# Refining a minibinder against a Legionella IcmL-like protein

The starting design is a 69-residue minibinder that lays its first strand alongside a strand of the target, an IcmL-like protein from Legionella. Its sheet covers a target helix on one side of this pairing, while its own helix and the following loop rest on the target's sheet on the other.

Target sequence (possibly one domain of the protein): MNKKYFCCMLFLSLYFSSIAHSFGDSYVTDWTQKTLIETLSASYFDTPQDVALVRKKYSQAAWEPMSAFFNKELKMIDKQKLVIHPKPLTEPKITNLTDCISDQCWRVNQSFNIPELHMNIDFSLLVVSASPSGDSPFLIQSVNMNVHHY

Starting binder: DEVVTIGNLYIVEKLGDNKYRLTVKTKLQRSDGSIEILYEREEIVTKSVVDELIAWGFLEPDDGVIIFN

Computed backbone of the complex, before any changes:
Amino acid sequence: MNKKYFCCMLFLSLYFSSIAHSFGDSYVTDWTQKTLIETLSASYFDTPQDVALVRKKYSQAAWEPMSAFFNKELKMIDKQKLVIHPKPLTEPKITNLTDCISDQCWRVNQSFNIPELHMNIDFSLLVVSASPSGDSPFLIQSVNMNVHHY
Amino acid sequence: DEVVTIGNLYIVEKLGDNKYRLTVKTKLQRSDGSIEILYEREEIVTKSVVDELIAWGFLEPDDGVIIFN
């Protein structure tokens, strides 16, 4: 990248950080929904690089329950050559938080249906601001999920 | 139909002034109350990490071993 584009990238990184602080709820909830859709949209042809891009949006503590759950399902996805199409059941919603140290965390709740796996999942996520130099404005810091297999 | 809850359990043991053993267990809890540990790790962390876990509601404030779901 030449100096002109490099300076623009720096301004965009700083600008995204400011937007996260300024715009509040809708930016976080839209990002969270998109990230969950990316995480849940699995298929038999996913590569390690595809997984690595999604993984970067999660802390280790958040990825552990997510990956542990999906380890049970990845074998069937590969065997049956499934392509997963998650469907939002609810809009993503921020609940009021009394459990944040910084002014840059949000608890986001959203439910999804995964018809190919015959399940509904209720997510409760702690979302925090990410490093301004990172690839993403936010990080999922914790994951709790209720899984309803039908 | 089966309903399960999946999340982390945190256990903290104070080892010194700025030194804590953090155990993180990924648990699956079934509707009958039974619990399966899907993954477990330990790490040594500073007080600031413990303070963040308390602030996030994953631990209750205490000087001893704290378990929080």

Every structure, and every gain, loss or tie described here, is a computational estimate and not a measurement. Substituted residues always belong to the binder, and their contact partners to the target.

## The edges of the interface

The first variant combines V3T, Y39R, A55S and F68Y. Val3 lies against His148, Tyr39 against Glu64 and Ala55 against Ile101, while Phe68 has no lasting partner. The model says these substitutions strengthen the interface, so they become the running best. Thr3 hydrogen-bonds to His148 and Arg39 to Ser67, whereas Ser55 only grazes the target and Tyr68 stays free. The added polar contacts may explain the gain.

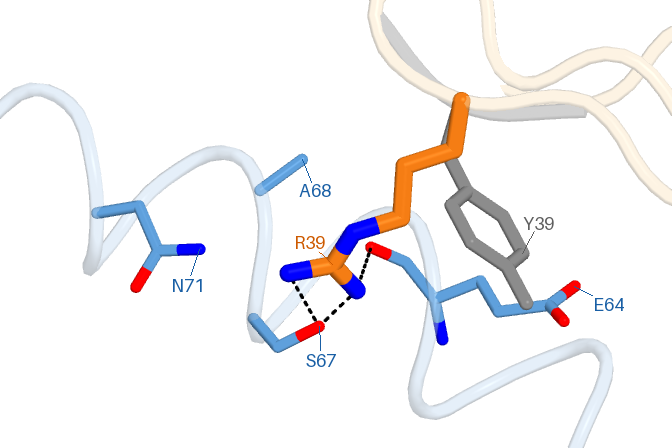
Y39R near the target's Glu64, Ser67 and Ala68, with the old side chain gray, the new one orange and target residues blue. Dashes in these pictures mark polar contacts in a single prediction; the text counts only contacts that most of the models share.

Next come K27Y, F58L and I66V. Of the old residues, only Phe58 holds the target, at Leu126 and Ser142. The predicted effect on affinity is beneficial, and all three are carried forward. Leu58 keeps both partners and Val66 has none. Tyr27 hydrogen-bonds to Asn144, and the binder's Ser55 gains a backbone bond to Ile101; either could contribute.

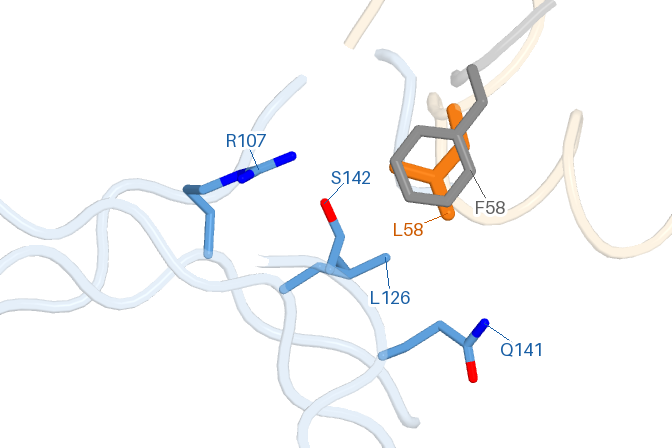
F58L beside the target's Leu126 and Ser142.

E2Q, V4A and L58K alter Glu2 and Val4, which pair through their backbones with His149 and Val147, and Leu58, which meets Leu126 and Ser142. Set against the running best, the computed affinity comes out about even, and nothing is adopted. Both backbone bonds survive, as they need no particular side chain. Lys58 lets go, and other nearby contacts are lost, but new ones from binder residues 59, 60 and 62 may compensate.

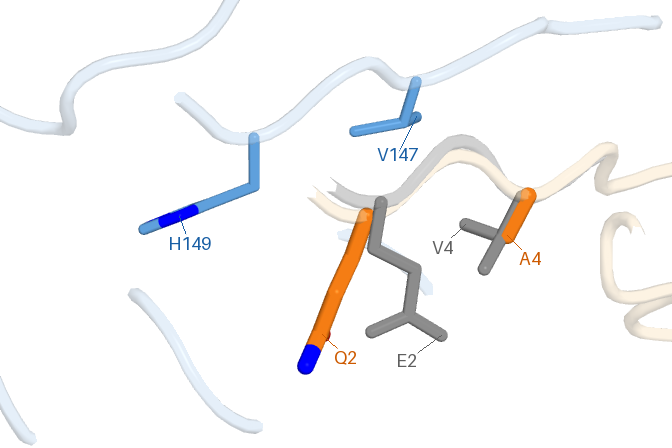
E2Q and V4A alongside the target's Val147 and His149.

## The paired strand and the target helix

G7Y, Y10V and R41N replace Gly7, which skims Pro65, Val143 and Asn144; Tyr10, which brushes Ala61; and Arg41, which lies along Gln60 and forms a salt bridge with Glu64. Relative to the running best, predicted binding deteriorates sharply. No reliable pose emerges. A tyrosine may not fit where glycine sat, though the other substitutions could also be responsible.

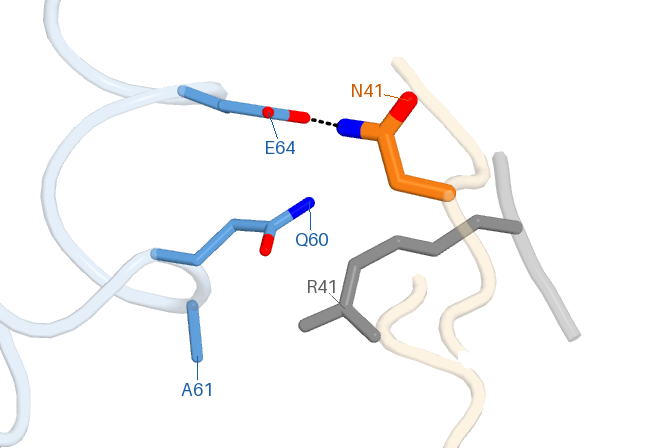
R41N near the target's Gln60, Ala61 and Glu64.

Another variant carries E2Q, I6K, R39K and L58V. Glu2 pairs with His149, Arg39 now only grazes Glu64, and Leu58 touches Leu126 and Ser142. Ile6 nestles against Pro65 and Phe69, its backbone bonded to Met145. In the prediction, this set appears to compromise binding severely. The binder cannot be placed with confidence, plausibly because lysine brings a charge into the nonpolar site of Ile6.

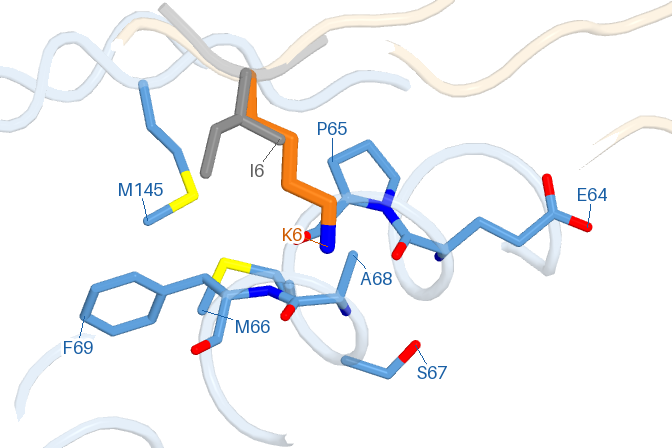
I6K, overlaid on the earlier pose, near the target's Pro65, Phe69 and Met145.

I6V, G7A and S55A change that same isoleucine, the adjacent glycine near Asn144, and the serine bonded to Ile101. In a word, the prediction is worse. Val6 retains its partners and Ala7 presses against Asn144, but Ala55 loses its backbone bond and the binder's Tyr27 no longer bonds to Asn144. The added methyl at position 7 may disturb the fit.

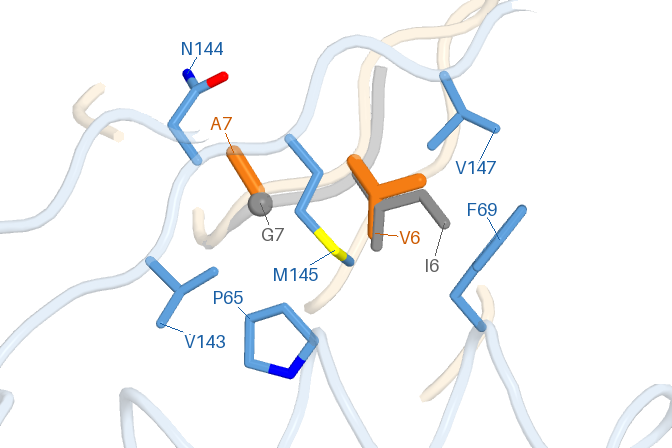
I6V and G7A among the target's Pro65, Phe69, Asn144 and Met145.

T3D, V4E, S55L and N69Q span both ends of the binder. Thr3 now just brushes Val147 and His148, Val4 pairs with Val147, Ser55 holds Ile101, and Asn69 hydrogen-bonds to Arg107 and Ser142. The model says the interface weakens. Asp3 bonds to His148 and Glu4 forms a salt bridge with Lys72, but Leu55 and Gln69 give up their predecessors' bonds. Those losses seem to outweigh the exposed polar gains.

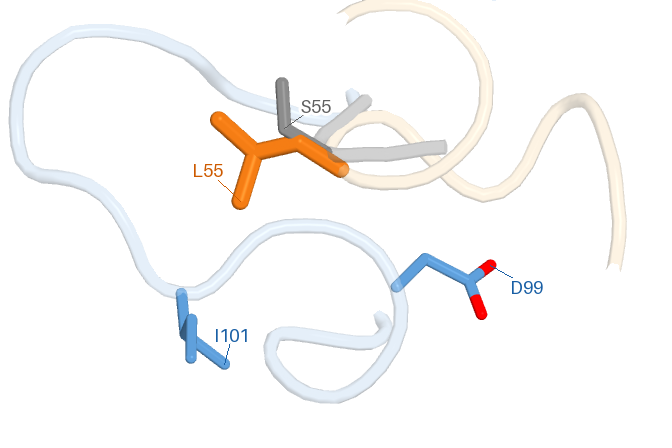
S55L near the target's Asp99 and Ile101.

I6K, L38F, R39Q and N69Q replace Ile6 beside Pro65 and Phe69, Leu38 and Arg39 in light contact with Ala68 and Glu64, and Asn69 at Arg107 and Ser142. The expected effect on affinity is strongly detrimental. No dependable pose is found, and the recurrence of Lys6 adds to the suspicion against it.

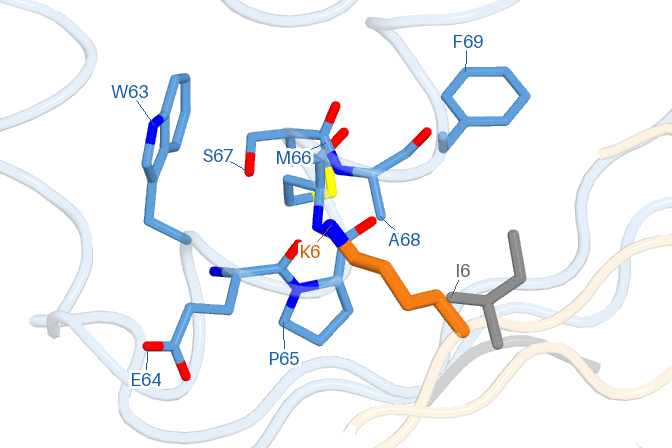
I6K, superimposed on the earlier pose, beside the target's Pro65, Ala68 and Phe69.

R39K, I54L and E60D are conservative substitutions at residues that do little: Arg39 grazes Glu64, Ile54 grazes Asp99, and Glu60 has no steady partner. The modelled affinity comes out roughly level with the running best, which stays. Lys39 forms a salt bridge with Glu64, Leu54 brushes Ile101 and Asp60 remains free. The bridge brings no evident gain, perhaps because water competes for exposed charges.

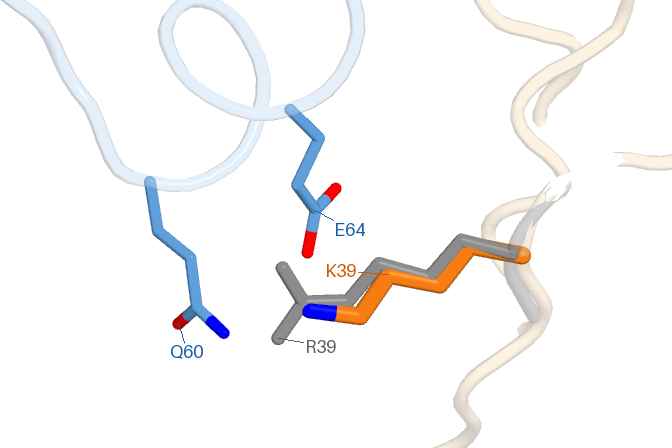
R39K near the target's Gln60 and Glu64.

L38Q, R41K, G57N and N69F affect Leu38 at the fringe of Ala68, Arg41 at Gln60 and Glu64, Gly57 with its backbone bond to Asp99, and Asn69 at Arg107 and Ser142. Computed binding falls far below the running best. Without a trustworthy pose the cause is uncertain, although the loop may need glycine's flexibility, and phenylalanine cannot reproduce asparagine's side-chain hydrogen bonds.

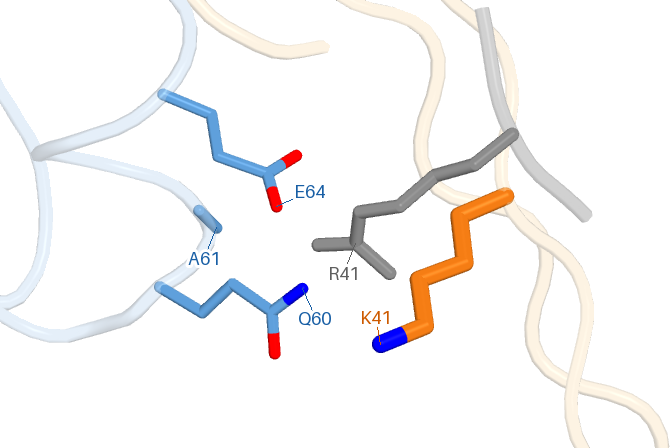
R41K near the target's Gln60, Ala61 and Glu64.

T3F, I6Y and R41K replace Thr3 near His148, Ile6 against Pro65 and Phe69, and Arg41 along Gln60 and Glu64. The combination appears about neutral in the prediction and is not kept. Phe3 rests against Asn146 and His148, and Lys41 preserves the salt bridge. Tyr6 spreads across Ala68, Phe69, Lys72, Met145 and Val147 and hydrogen-bonds to Glu73. The site evidently accommodates a ring, but more contact need not mean a better design.

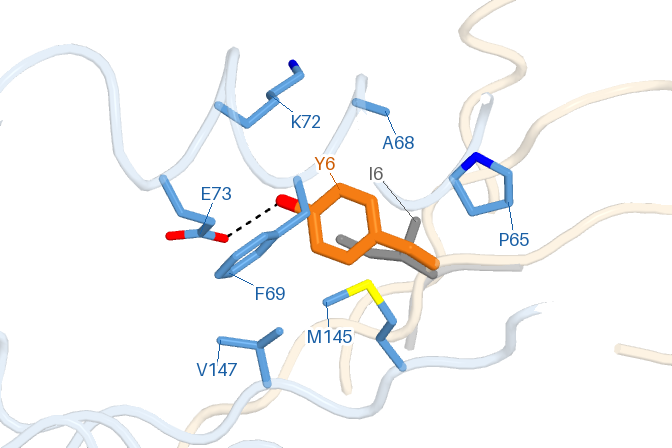
I6Y among the target's Phe69, Lys72, Glu73 and Met145.

I6A and L38A shorten the side chain that meets Pro65 and Phe69 and the one that grazes Ala68. Summed up briefly, the forecast is much worse. Ala38 still grazes Ala68. Ala6 keeps its hold on Met145 but reaches neither Pro65 nor Phe69, suggesting that backbone pairing needs support from nonpolar bulk.

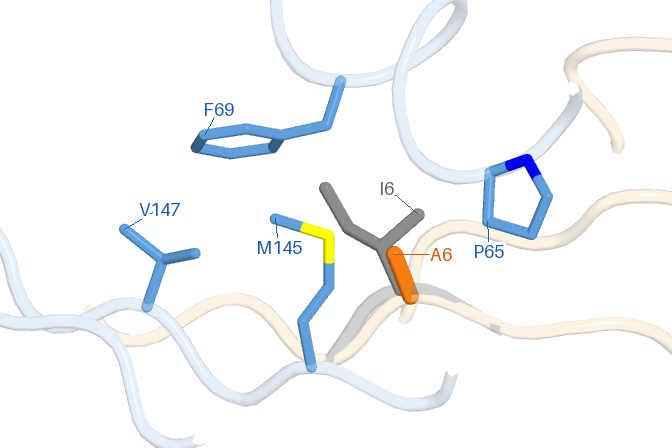
I6A near the target's Pro65, Phe69 and Met145.

## The two flanks of the strand pairing

T3D and W56R change Thr3, in slight contact with Val147 and His148, and Trp56, which covers Cys105, Leu126, Val128 and Gln141. The model says the interface weakens greatly. It yields no convincing pose, most likely because a charged chain replaces a broad ring on a largely nonpolar patch.

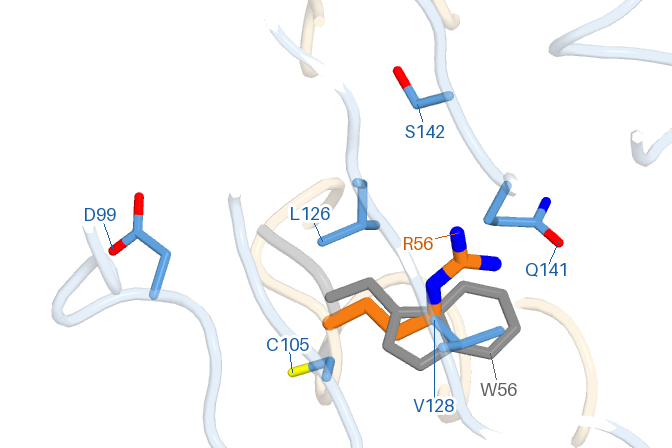
W56R, overlaid on the earlier pose, near the target's Cys105, Leu126, Val128 and Gln141.

T3S, I6N, L38F and R39S alter the light contacts of Thr3, Leu38 and Arg39 with His148, Ala68 and Glu64, plus the fit of Ile6 against Pro65 and Phe69. The predicted effect on affinity is heavily detrimental, leaving the pose unresolved. Asparagine is probably too polar for position 6, though Phe38 also appeared in an earlier variant that fared as badly.

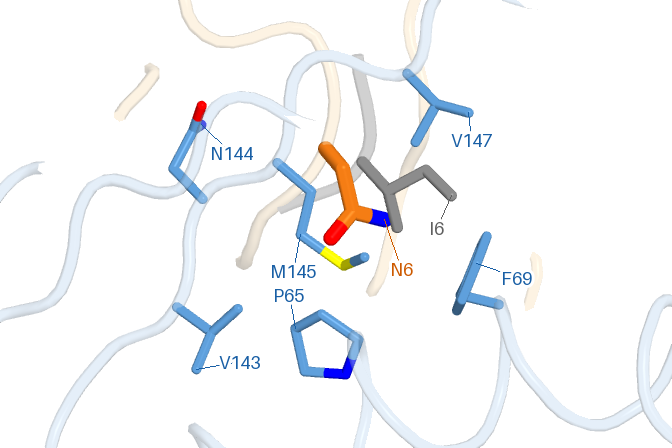
I6N, superimposed on the earlier pose, near the target's Pro65, Phe69 and Met145.

Y27F, W56F and L58Y replace Tyr27, bonded to Asn144; Trp56, spanning Cys105 to Gln141; and Leu58, against Leu126 and Ser142. Expected affinity comes out behind the running best. Phe27 lacks the hydroxyl and loses its bond, Phe56 no longer reaches Cys105, and Tyr58 trades Leu126 for a hydrogen bond to Ser142. Any of these losses could contribute.

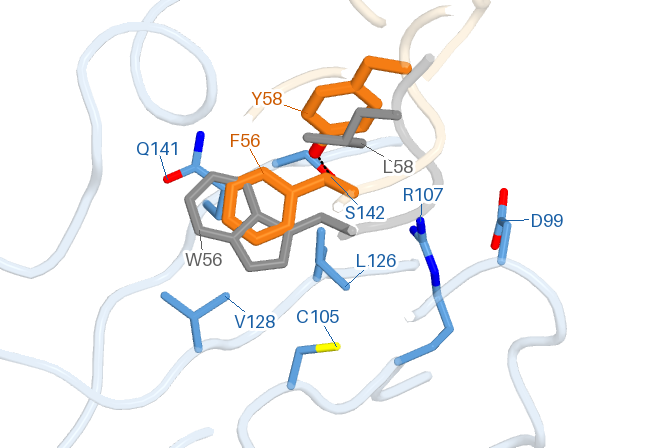
W56F and L58Y near the target's Cys105, Leu126, Val128 and Ser142.

E2M, S55T, E60T and N69L involve Glu2 paired with His149, Ser55 on Ile101, the unengaged Glu60, and Asn69 bonded to Arg107 and Ser142. Relative to the running best, modelled binding declines. Met2 keeps the pairing and Thr60 stays free, but Thr55 and Leu69 make only glancing contact. Once more, the lost bonds at these two positions are plausible causes.

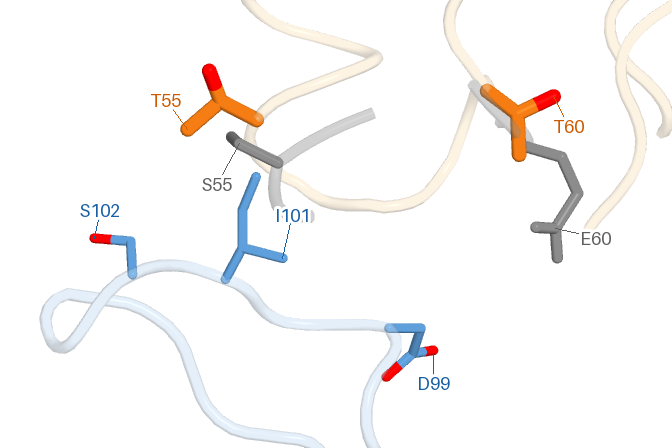
S55T and E60T, with the target's Asp99, Ile101 and Ser102.

N8T and R41F both face the target helix. Asn8 bonds to the Ala61 backbone and touches Pro65, while Arg41 meets Gln60 and bridges to Glu64. The pair appears to boost predicted binding and becomes the running best. Thr8 keeps the hydrogen bond, Phe41 lies across Gln60, Ala61 and Glu64, and the binder's Val24 gains contact with Ala61. Covering this surface may be worth more than the salt bridge, although neither substitution is tested alone.

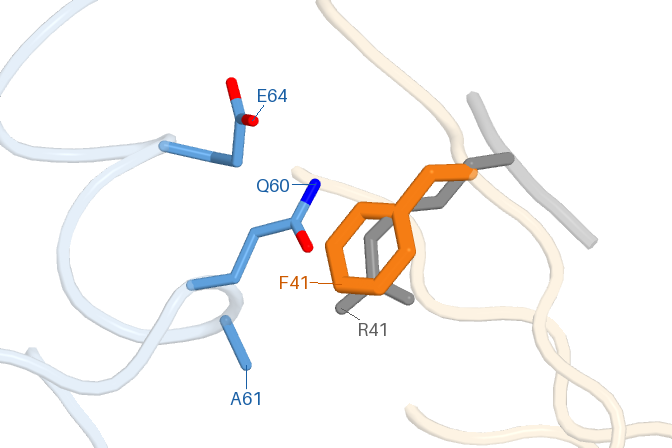
R41F beside the target's Gln60, Ala61 and Glu64.

V4E, R39S and W56R replace Val4, paired with Val147; Trp56, on its patch around Leu126; and Arg39, which now bridges to Glu64, bonds to Ser67 and touches Ala68. The one-word prediction is worse. Glu4 gains a salt bridge with Lys72, but Ser39 makes only a hydrogen bond to Glu64. Arg56 touches Val128 and bonds to Gln141 while leaving Cys105 and Leu126, so lost coverage probably outweighs the new polar contacts.

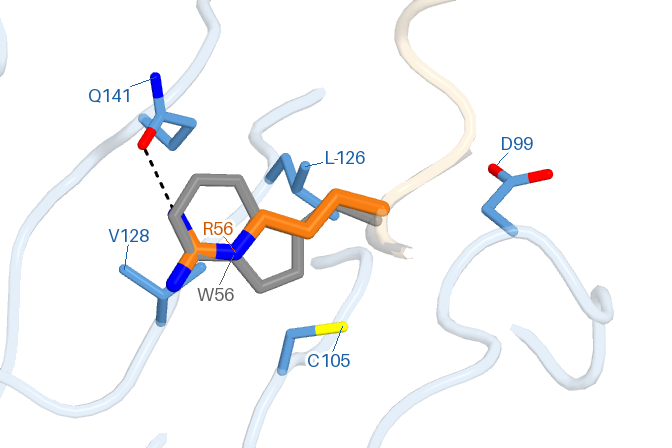
W56R near the target's Cys105, Leu126, Val128 and Gln141.

L53S, I54Q and L58A change Leu53, which skims Gln141; Ile54, now without a partner; and Leu58, against Leu126 and Ser142. The model says the interface is greatly weakened. Gln54 reaches Ile101, but Ser53 and Ala58 make no lasting contact, and the binder's Tyr27 and Arg39 lose their bonds to Asn144 and Ser67. Since Lys58 was tolerated earlier without contacts, position 58 alone is an unlikely explanation. Ser53 may unsettle the binder's own core.

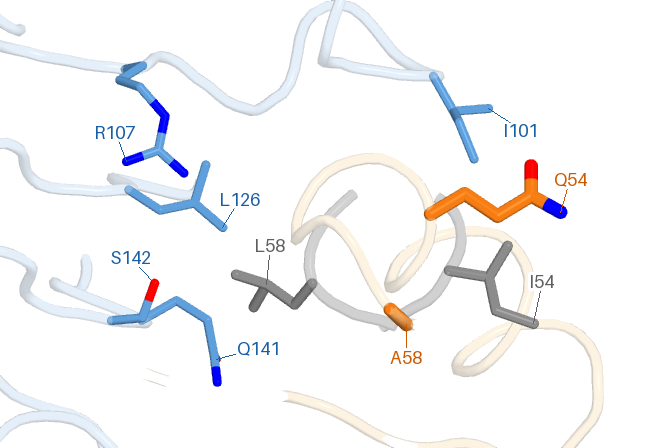
L58A and I54Q, with the target's Ile101, Leu126 and Ser142.

## What this target wants from a binder

The best design overall is the N8T and R41F variant, which also inherits V3T, K27Y, Y39R, A55S, F58L, I66V and F68Y. Its interface is modelled with confidence, and it is predicted to bind far better than the start.

Final binder: DETVTIGTLYIVEKLGDNKYRLTVKTYLQRSDGSIEILREFEEIVTKSVVDELISWGLLEPDDGVVIYN

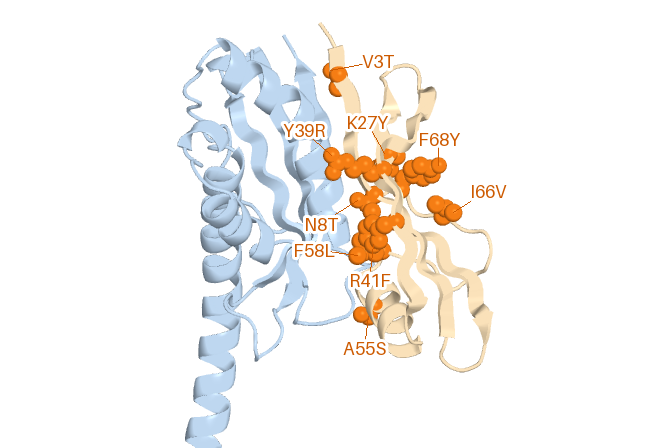
The final complex, with the target pale blue, the binder pale orange and side chains that differ from the start as orange spheres.

The predictions favor backbone pairing of binder positions 2, 4 and 6 with the target's His149, Val147 and Met145, supported by two anchors. Position 6 wants a sizeable, mostly nonpolar side chain, with isoleucine retained and tyrosine tolerated. Position 56 does best with tryptophan over the target's Cys105, Leu126, Val128 and Gln141.

Around these anchors, the favored binder presents Thr8, Arg39 and Phe41 to the target helix, offers the Tyr27 hydroxyl to the target's Asn144, and sets Ser55 and Gly57 against the target loop at Asp99 and Ile101. It also keeps Gly7, Leu53 and Asn69, although the evidence for all these choices comes from combined substitutions.

The predictions argue against lysine, asparagine or alanine at position 6, against arginine or a smaller ring at 56, and against giving up close packing for an exposed salt bridge.